# Tuning a nanobody against a Rothia ATP-binding protein

The target was an ATP-binding protein from Rothia, possibly a single domain of it, and the binder was a nanobody (VHH) of 120 residues.

Target sequence: MEIKIGIRHISREVTLETKESVETIRTKVADAITNGSLLEITDDKGATTLVPGEQIGYVELGSEEKRRVGFGVGA

Starting nanobody: QVQLQESGGGLVQAGGSLRLSCAASGSSFIVIGDGWYRQAPGKQRELLASIMSDGRINYADSVKDRFTISRDNAKNTVYLQINSLKPEDTAVYYCNSLTEGSKHRLYNYWGQGTQVTVSS

A model of the two together, with the target as the first chain:
């Protein structure tokens, strides 16, 4: 799943590919923002991205799965 | 799109109180949670309080005895009652709203901020 993170005061989106589920990412984002903590996302290469919750402007979860469009993933 | 407007800031004497309001307006959206932050000049923005759509409330330890967050769902308005104010509470106070739109898109909307100034 591709995700895009908009960070306050930075015009370029952070784009990364993750194996984590939509539900897991949604929960992590909500927790980081509402608890004032770090969002931690591990990409498909094993690298970890850390974003302070207060710096998150938006998170776009891959609205369509690129490799499984139309297969009802997570239905 | 969602817009947030804070109000209720101003100049207040130490020991005083203010009630901050954050009114949300815009197109259809699902609120996941709302929060209040503050930022003093030269400092990082810090979380003060949050209220989740499921009713969970969180406070920073520094303010938990003095600040109260609440929400009026009918008005899409979040409040922060700030009591026993000290000069160190002087900052711009920001509300935020974490919302979910279609296709698992999460947005963290911020207001423009309201100044709170506490004189000694």
């Amino acid at each position: 799943m591709e995700i895009k993170i908009g960070i306050r005061h930075i015009s370029r989106e952070v784009t990364l590919e993750t194996k984590e589920s939509v539900e897991t990412i949604r929960t992590k984002v909500a927790d980081a923002i509402t608890n004032g903590s770090l969002l931690e996302i591990t990409d498909d290469k094993g690298a970890t991205t850390l974003v302070p919750g207060e710096q998150i402007g938006y998170v776009e979860l891959g609205s369509e799965e690129k490799r499984r469009v139309g297969f009802g993933v997570g239905a | 799109q969602v817009q947030l407007q804070e109000s209720g800031g101003g100049l207040v004497q130490a020991g005083g109180s203010l009630r901050l309001s954050c009114a949300a307006s815009g197109s259809s959206f699902i609120v996941i949670g709302d929060g209040w932050y503050r930022q003093a000049p030269g400092k990082q923005r810090e979380l003060l309080a949050s209220i989740m759509s499921d009713g969970r409330i969180n406070y920073a330890d520094s303010v938990k005895d003095r600040f109260t967050i609440s929400r009026d769902n009918a008005k899409n308005t979040v409040y922060l009652q700030i009591n026993s104010l000290k000069p160190e509470d002087t900052a711009v106070y920001y509300c935020n709203s974490l919302t979910e739109g279609s296709k698992h898109r999460l947005y963290n909307y911020w207001g423009q901020g309201t100044q709170v100034t506490v004189s000694s």

All structures and binding effects described here were predicted by a model, and none was measured in an experiment. Residues are numbered sequentially along each chain, with no antibody numbering scheme.

The starting design sat against a helix and a strand of the target. In the nanobody's CDR3 loop, H104, L106 and N108 formed backbone hydrogen bonds with target L61, V59 and G57, much as neighbouring strands do in a sheet. On the target helix, binder L98 packed against A30 and I33, binder E100 formed a salt bridge with R26, and S50 and M52 of CDR2 met T34. The framework contributed through Y37 and L47, although its R45 lay near the like charge of target R8.

Each step made one mutation in the parent, meaning the best design up to that point.

## Step 1: N96V

On a first look, N96V seemed to hurt predicted binding severely. Binder N96, at the base of CDR3, had only grazed target I33, and with valine the model could not place the nanobody reliably. So slight a contact does not explain the loss, though the asparagine may have helped shape the loop. The mutation was dropped.

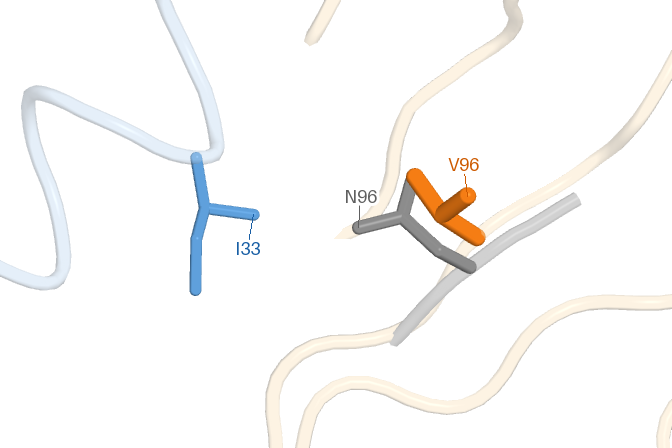
N96V beside target I33, with the old side chain in gray, the new one in orange and the target in blue. Here and below, any dashes link polar atoms that lie close in one sampled model; only those that persist from model to model count as bonds in the text.

## Step 2: I32W

According to the model, I32W likely diminished binding. I32 in CDR1 had brushed R26 and A30 of the target helix, and the variant had no dependable docking position. The large indole ring may have been hard to accommodate there, and isoleucine stayed.

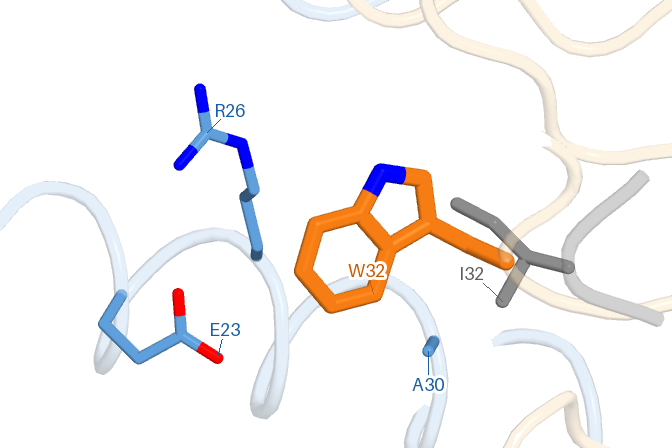
I32W with target E23, R26 and A30.

## Step 3: N108I

The sequence containing N108I was predicted to bind much more loosely and was discarded. Binder N108 had packed against target I33 and G57 and hydrogen-bonded to the backbones of target I56 and G57. Isoleucine gave no trustworthy complex. Although similar in size, it lacks the amide with which asparagine can satisfy an exposed backbone group.

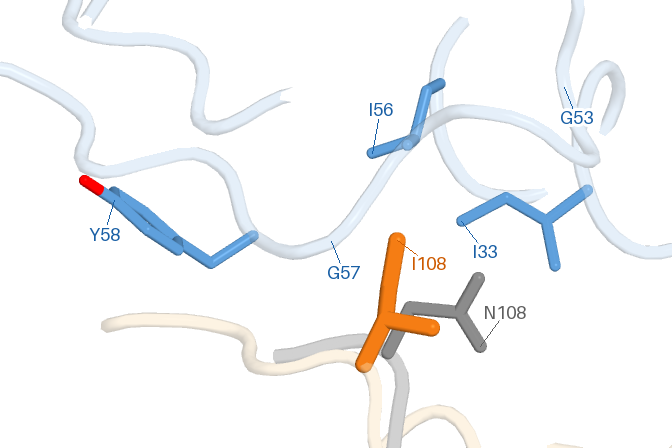
N108I, laid onto the parent's pose, with target I33, G53, I56, G57 and Y58.

## Step 4: L106V

Carrying L106V, the binder was expected to bind worse than the parent. Binder L106 had bridged two target elements, pairing its backbone with V59 in the strand while packing against R26 and V29 in the helix. The variant's placement was uncertain. Valine is also hydrophobic but one carbon shorter, and perhaps could not span the gap. Leucine was retained.

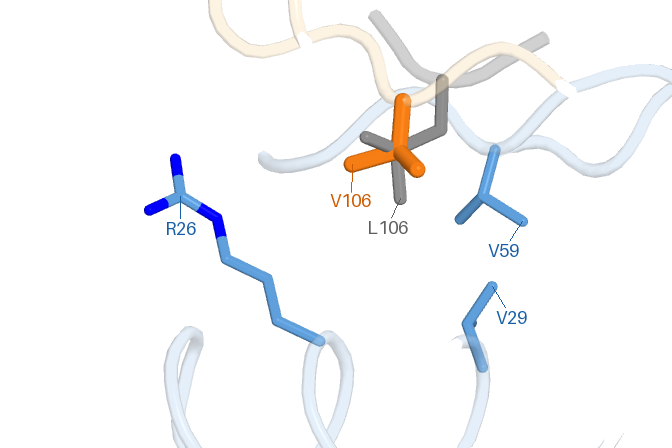
L106V with target R26, V29 and V59.

## Step 5: S50I

Computationally, the S50I binder compared very unfavorably with the parent. Binder S50 had rested against target T34 and hydrogen-bonded to its backbone, whereas the variant found no convincing pose. Isoleucine removes the hydroxyl and adds bulk, either of which could have disturbed this close approach. It was not kept.

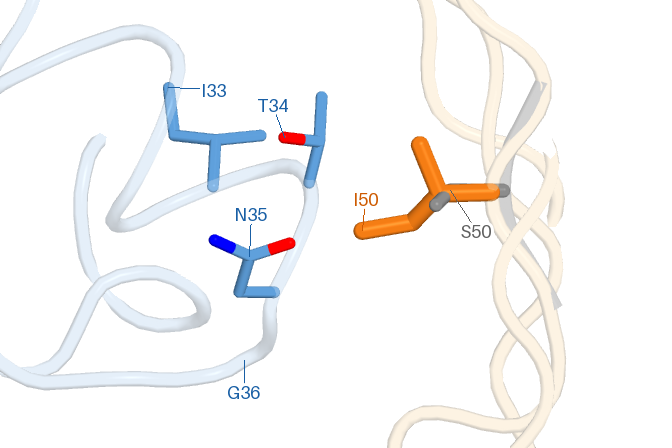
S50I, laid onto the parent's pose, with target I33, T34, N35 and G36.

## Step 6: K103R

K103R appeared neutral for predicted binding. K103 in CDR3 had only skimmed target L61 and S63, and arginine made no lasting contact. Exchanging one long, positive side chain for another apparently mattered little in this parent, which remained unchanged.

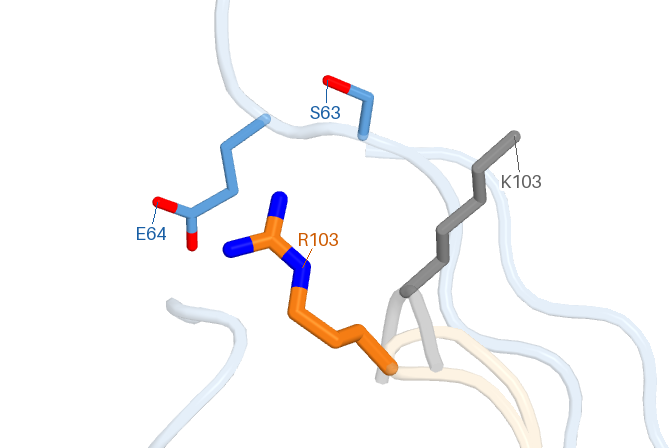
K103R near target S63 and E64.

## Step 7: R105K

From what the model showed, R105K likely enhanced binding. Binder R105 had made only glancing contact with target V59, while lysine packed against the neighbouring E60. Both residues are positive, so any advantage probably came from the slimmer lysine fitting better beside this acidic strand residue. The variant became the parent.

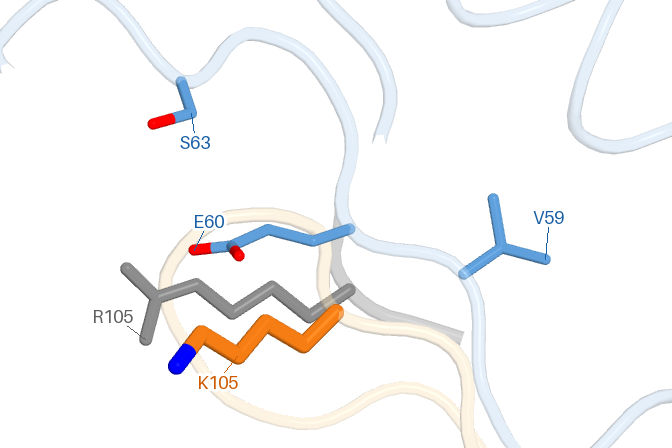
R105K with target V59, E60 and S63.

## Step 8: E100R

With E100R, the nanobody was predicted to hold the target more loosely. The salt bridge from binder E100 to target R26 gave way to a faint contact between two arginines, and a hydrogen bond from binder N58 to the backbone of target T34 was also lost. Repulsion between the positive charges was a plausible cause. The mutation was rejected.

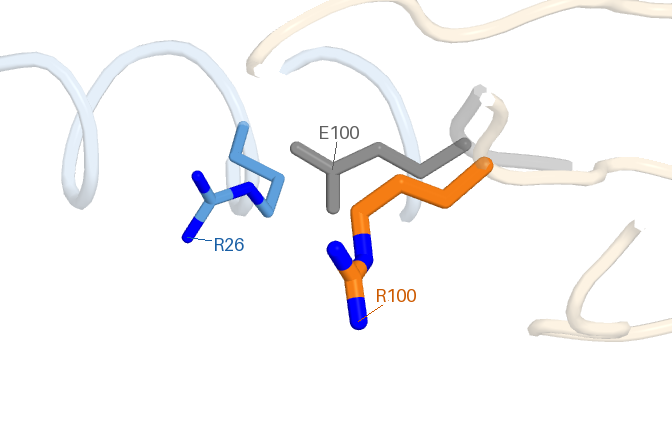
E100R facing target R26.

## Step 9: E100S

Carrying E100S, the binder was computed to bind better than the parent. Serine replaced the salt bridge with a hydrogen bond to target R26, while binder K105 stopped packing against target E60. The contacts alone do not account for the gain. Together with the previous step, it suggested that R26 suited a small polar partner and did not require an opposite charge. E100S was carried forward alongside R105K.

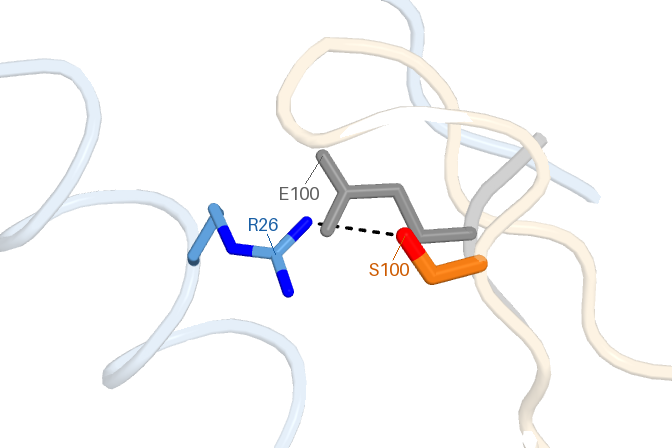
E100S facing target R26.

## Step 10: N58Y

In the calculation, the N58Y binder compared unfavorably with the parent. N58 in CDR2 had hydrogen-bonded to the backbone of target T34, but tyrosine merely brushed T34 and N35. The ring seemed to give up a well-placed polar bond without gaining useful packing, and asparagine stayed.

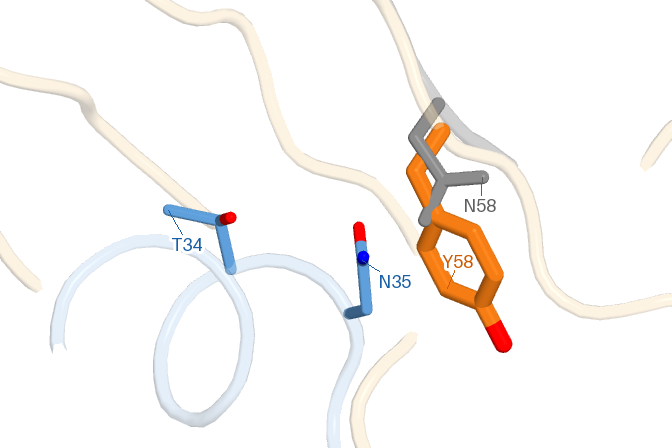
N58Y with target T34 and N35.

## Step 11: N108Y

N108Y looked very damaging to predicted binding and was set aside. In place of binder N108's bonds to the backbones of target I56 and G57, the model offered no reliable arrangement. Both an aliphatic and an aromatic replacement had now fared badly, pointing to a need for a compact polar side chain at the start of the target strand.

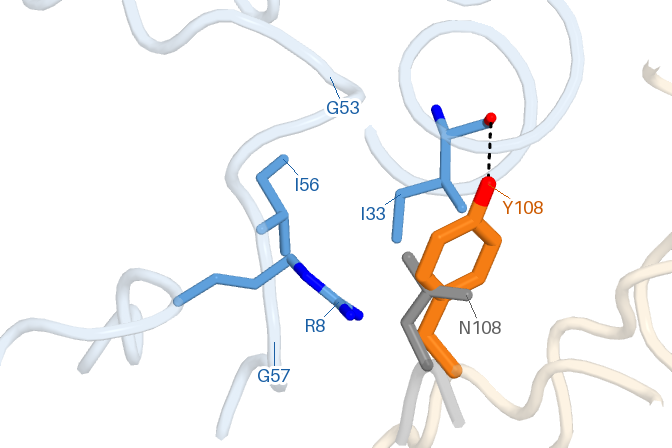
N108Y with target R8, I33, G53, I56 and G57.

## Step 12: G33V

The model indicated that G33V likely strengthened binding. G33 in CDR1 had made no consistent contact, whereas valine packed against A30, I33 and T34 of the target helix. Binder L98 also gained contact with target V29. In exchange, binder Y37 lost its hydrogen bond to the backbone of target I33, and binder L47 and N108 lost packing against target G36 and I33, respectively. Filling an empty space over a largely nonpolar patch apparently outweighed these losses. G33V joined R105K and E100S in the parent.

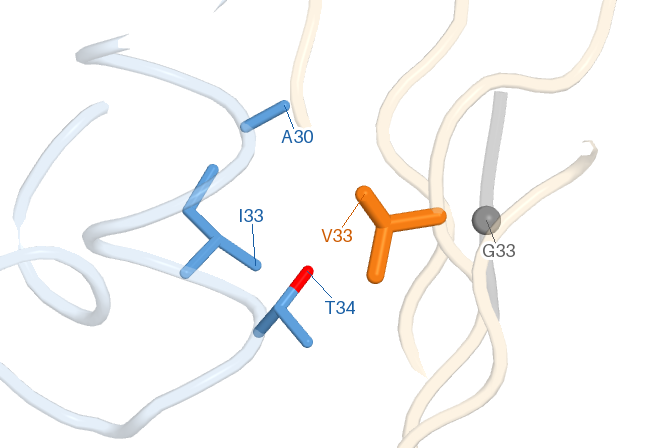
G33V with target A30, I33 and T34.

## Step 13: R56K

The sequence containing R56K was predicted to bind about as tightly as the parent. R56 in CDR2 had lightly touched target D31, and lysine did not maintain even that contact. The position seemed peripheral despite the nearby opposite charge, and arginine was left in place.

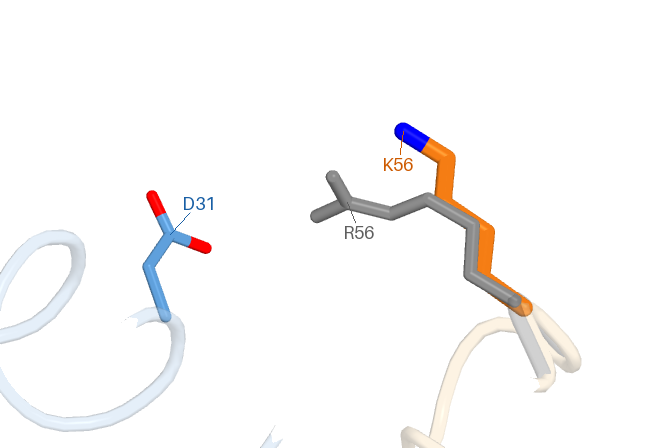
R56K near target D31.

## Step 14: K103H

Carrying K103H, the binder was expected to bind far worse than the parent. By this stage, binder K103 packed against target R26 and hydrogen-bonded to it through its own backbone. Histidine only grazed target L61. Binder S100 also lost its bond to R26, and binder Y37 left target E54, while binder K105 and N108 gained packing on target E60 and I56.

Since arginine had been tolerated in an earlier parent, a long, flexible, positive side chain may have supported a loop shape that histidine could not. Lysine was kept.

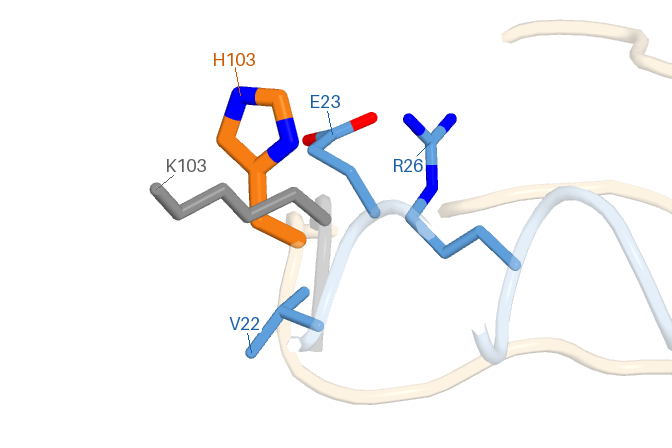
K103H with target V22, E23 and R26.

## Step 15: L106W

Computationally, the L106W binder fell far short of the parent. Binder L106 had been nestled among target R26, V29 and V59, with its backbone still bonded to V59. With tryptophan, the complex could not be modelled with confidence. The ring was probably too large for the space between helix and strand, and the mutation was dropped.

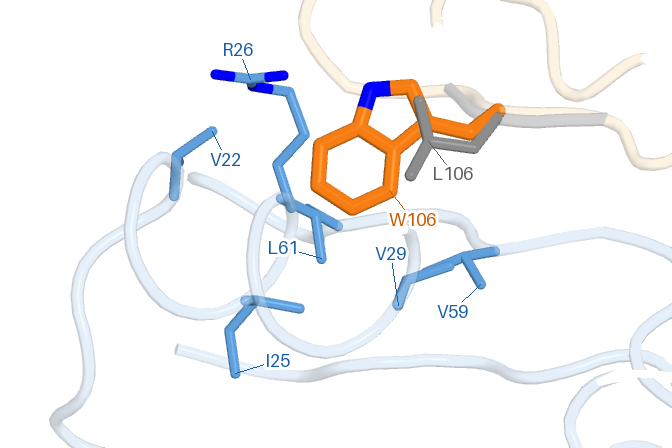
L106W with target V22, I25, R26, V29, V59 and L61.

## Step 16: I32L

I32L seemed to leave predicted binding unchanged. Leucine retained binder I32's light touch on target R26 but not that on A30. This marginal position apparently accepted a side chain of equal size more readily than the bulky tryptophan tried earlier. The parent stayed as it was.

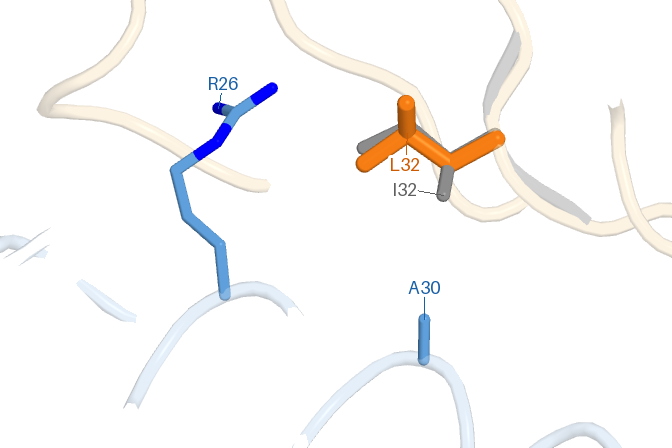
I32L with target R26 and A30.

## Step 17: L106R

By the model's account, L106R likely diminished binding greatly. Binder L106's contacts with target R26, V29 and V59 gave way to an unresolved pose. Arginine would bring a positive charge between two valines and close to another arginine. With smaller, larger and charged replacements all disfavored, the site appeared to select for both the shape and the hydrophobicity of leucine, which was retained.

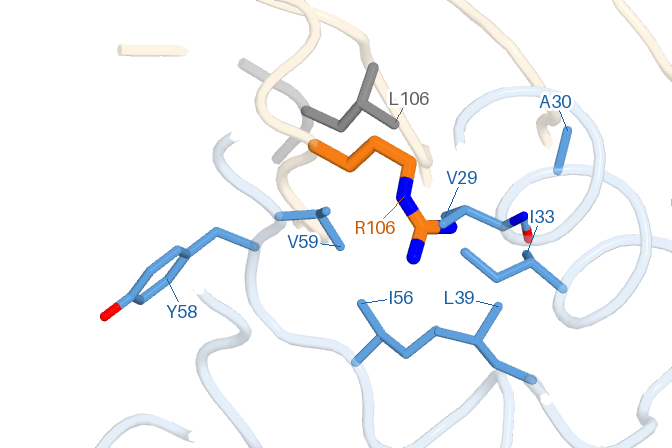
L106R, laid onto the parent's pose, with target V29, A30, I33, L39, I56, Y58 and V59.

## Step 18: S50Y

The S50Y sequence was predicted to bind much more loosely and was not adopted. Tyrosine still packed against target T34 but lost serine's hydrogen bond to its backbone. Binder V33 lost contact with target A30 and I33, and binder Y37 with target E54, although Y37 and N108 regained their earlier contacts with target I33. As with isoleucine, a larger side chain at position 50 probably prevented the helix from seating properly.

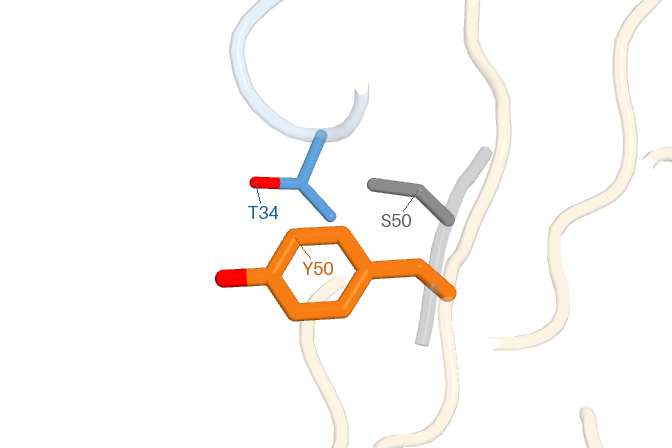
S50Y against target T34.

## The resulting design

The best design combined G33V, E100S and R105K. It was predicted to bind far better than the starting nanobody, with moderate confidence in the modelled interface.

Final sequence: QVQLQESGGGLVQAGGSLRLSCAASGSSFIVIVDGWYRQAPGKQRELLASIMSDGRINYADSVKDRFTISRDNAKNTVYLQINSLKPEDTAVYYCNSLTSGSKHKLYNYWGQGTQVTVSS

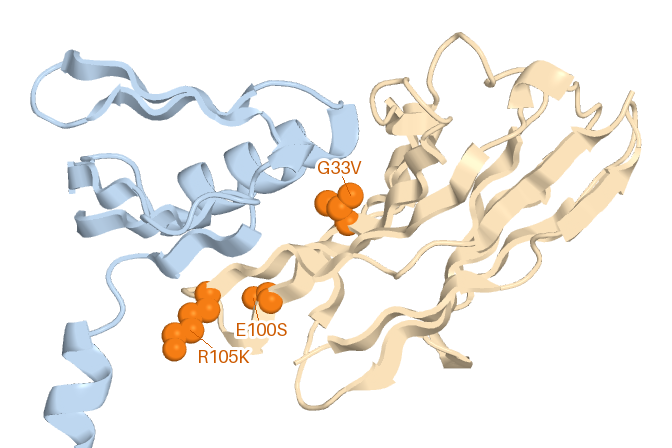
The final complex, with the target in pale blue, the binder in pale orange and the side chains that differ from the start as orange spheres.

## What this target wants from a binder

The predictions favored a binder that paired its CDR3 backbone with target G57, V59 and L61 while covering the adjacent helix. Along the strand, they favored leucine at binder position 106, between target R26, V29 and V59, and asparagine at 108, bonded to the target backbone. Lysine was preferred to arginine at binder position 105, although its contact with target E60 did not persist.

On the helix, the nonpolar patch around target A30 and I33 was best covered by valine at binder position 33, alongside L98. The backbone of target T34 suited small polar partners, serine at binder position 50 and asparagine at 58. Target R26 was best met by serine at binder position 100, with lysine retained at 103.

The predictions argued against bulky rings at binder positions 32, 50, 58, 106 and 108, and against trading the polar side chains at 50, 96 or 108 for branched hydrophobic ones. They also disfavored arginine at 100 or 106, valine at 106 and histidine at 103. Added bulk was favored only where a glycine had left room against the helix.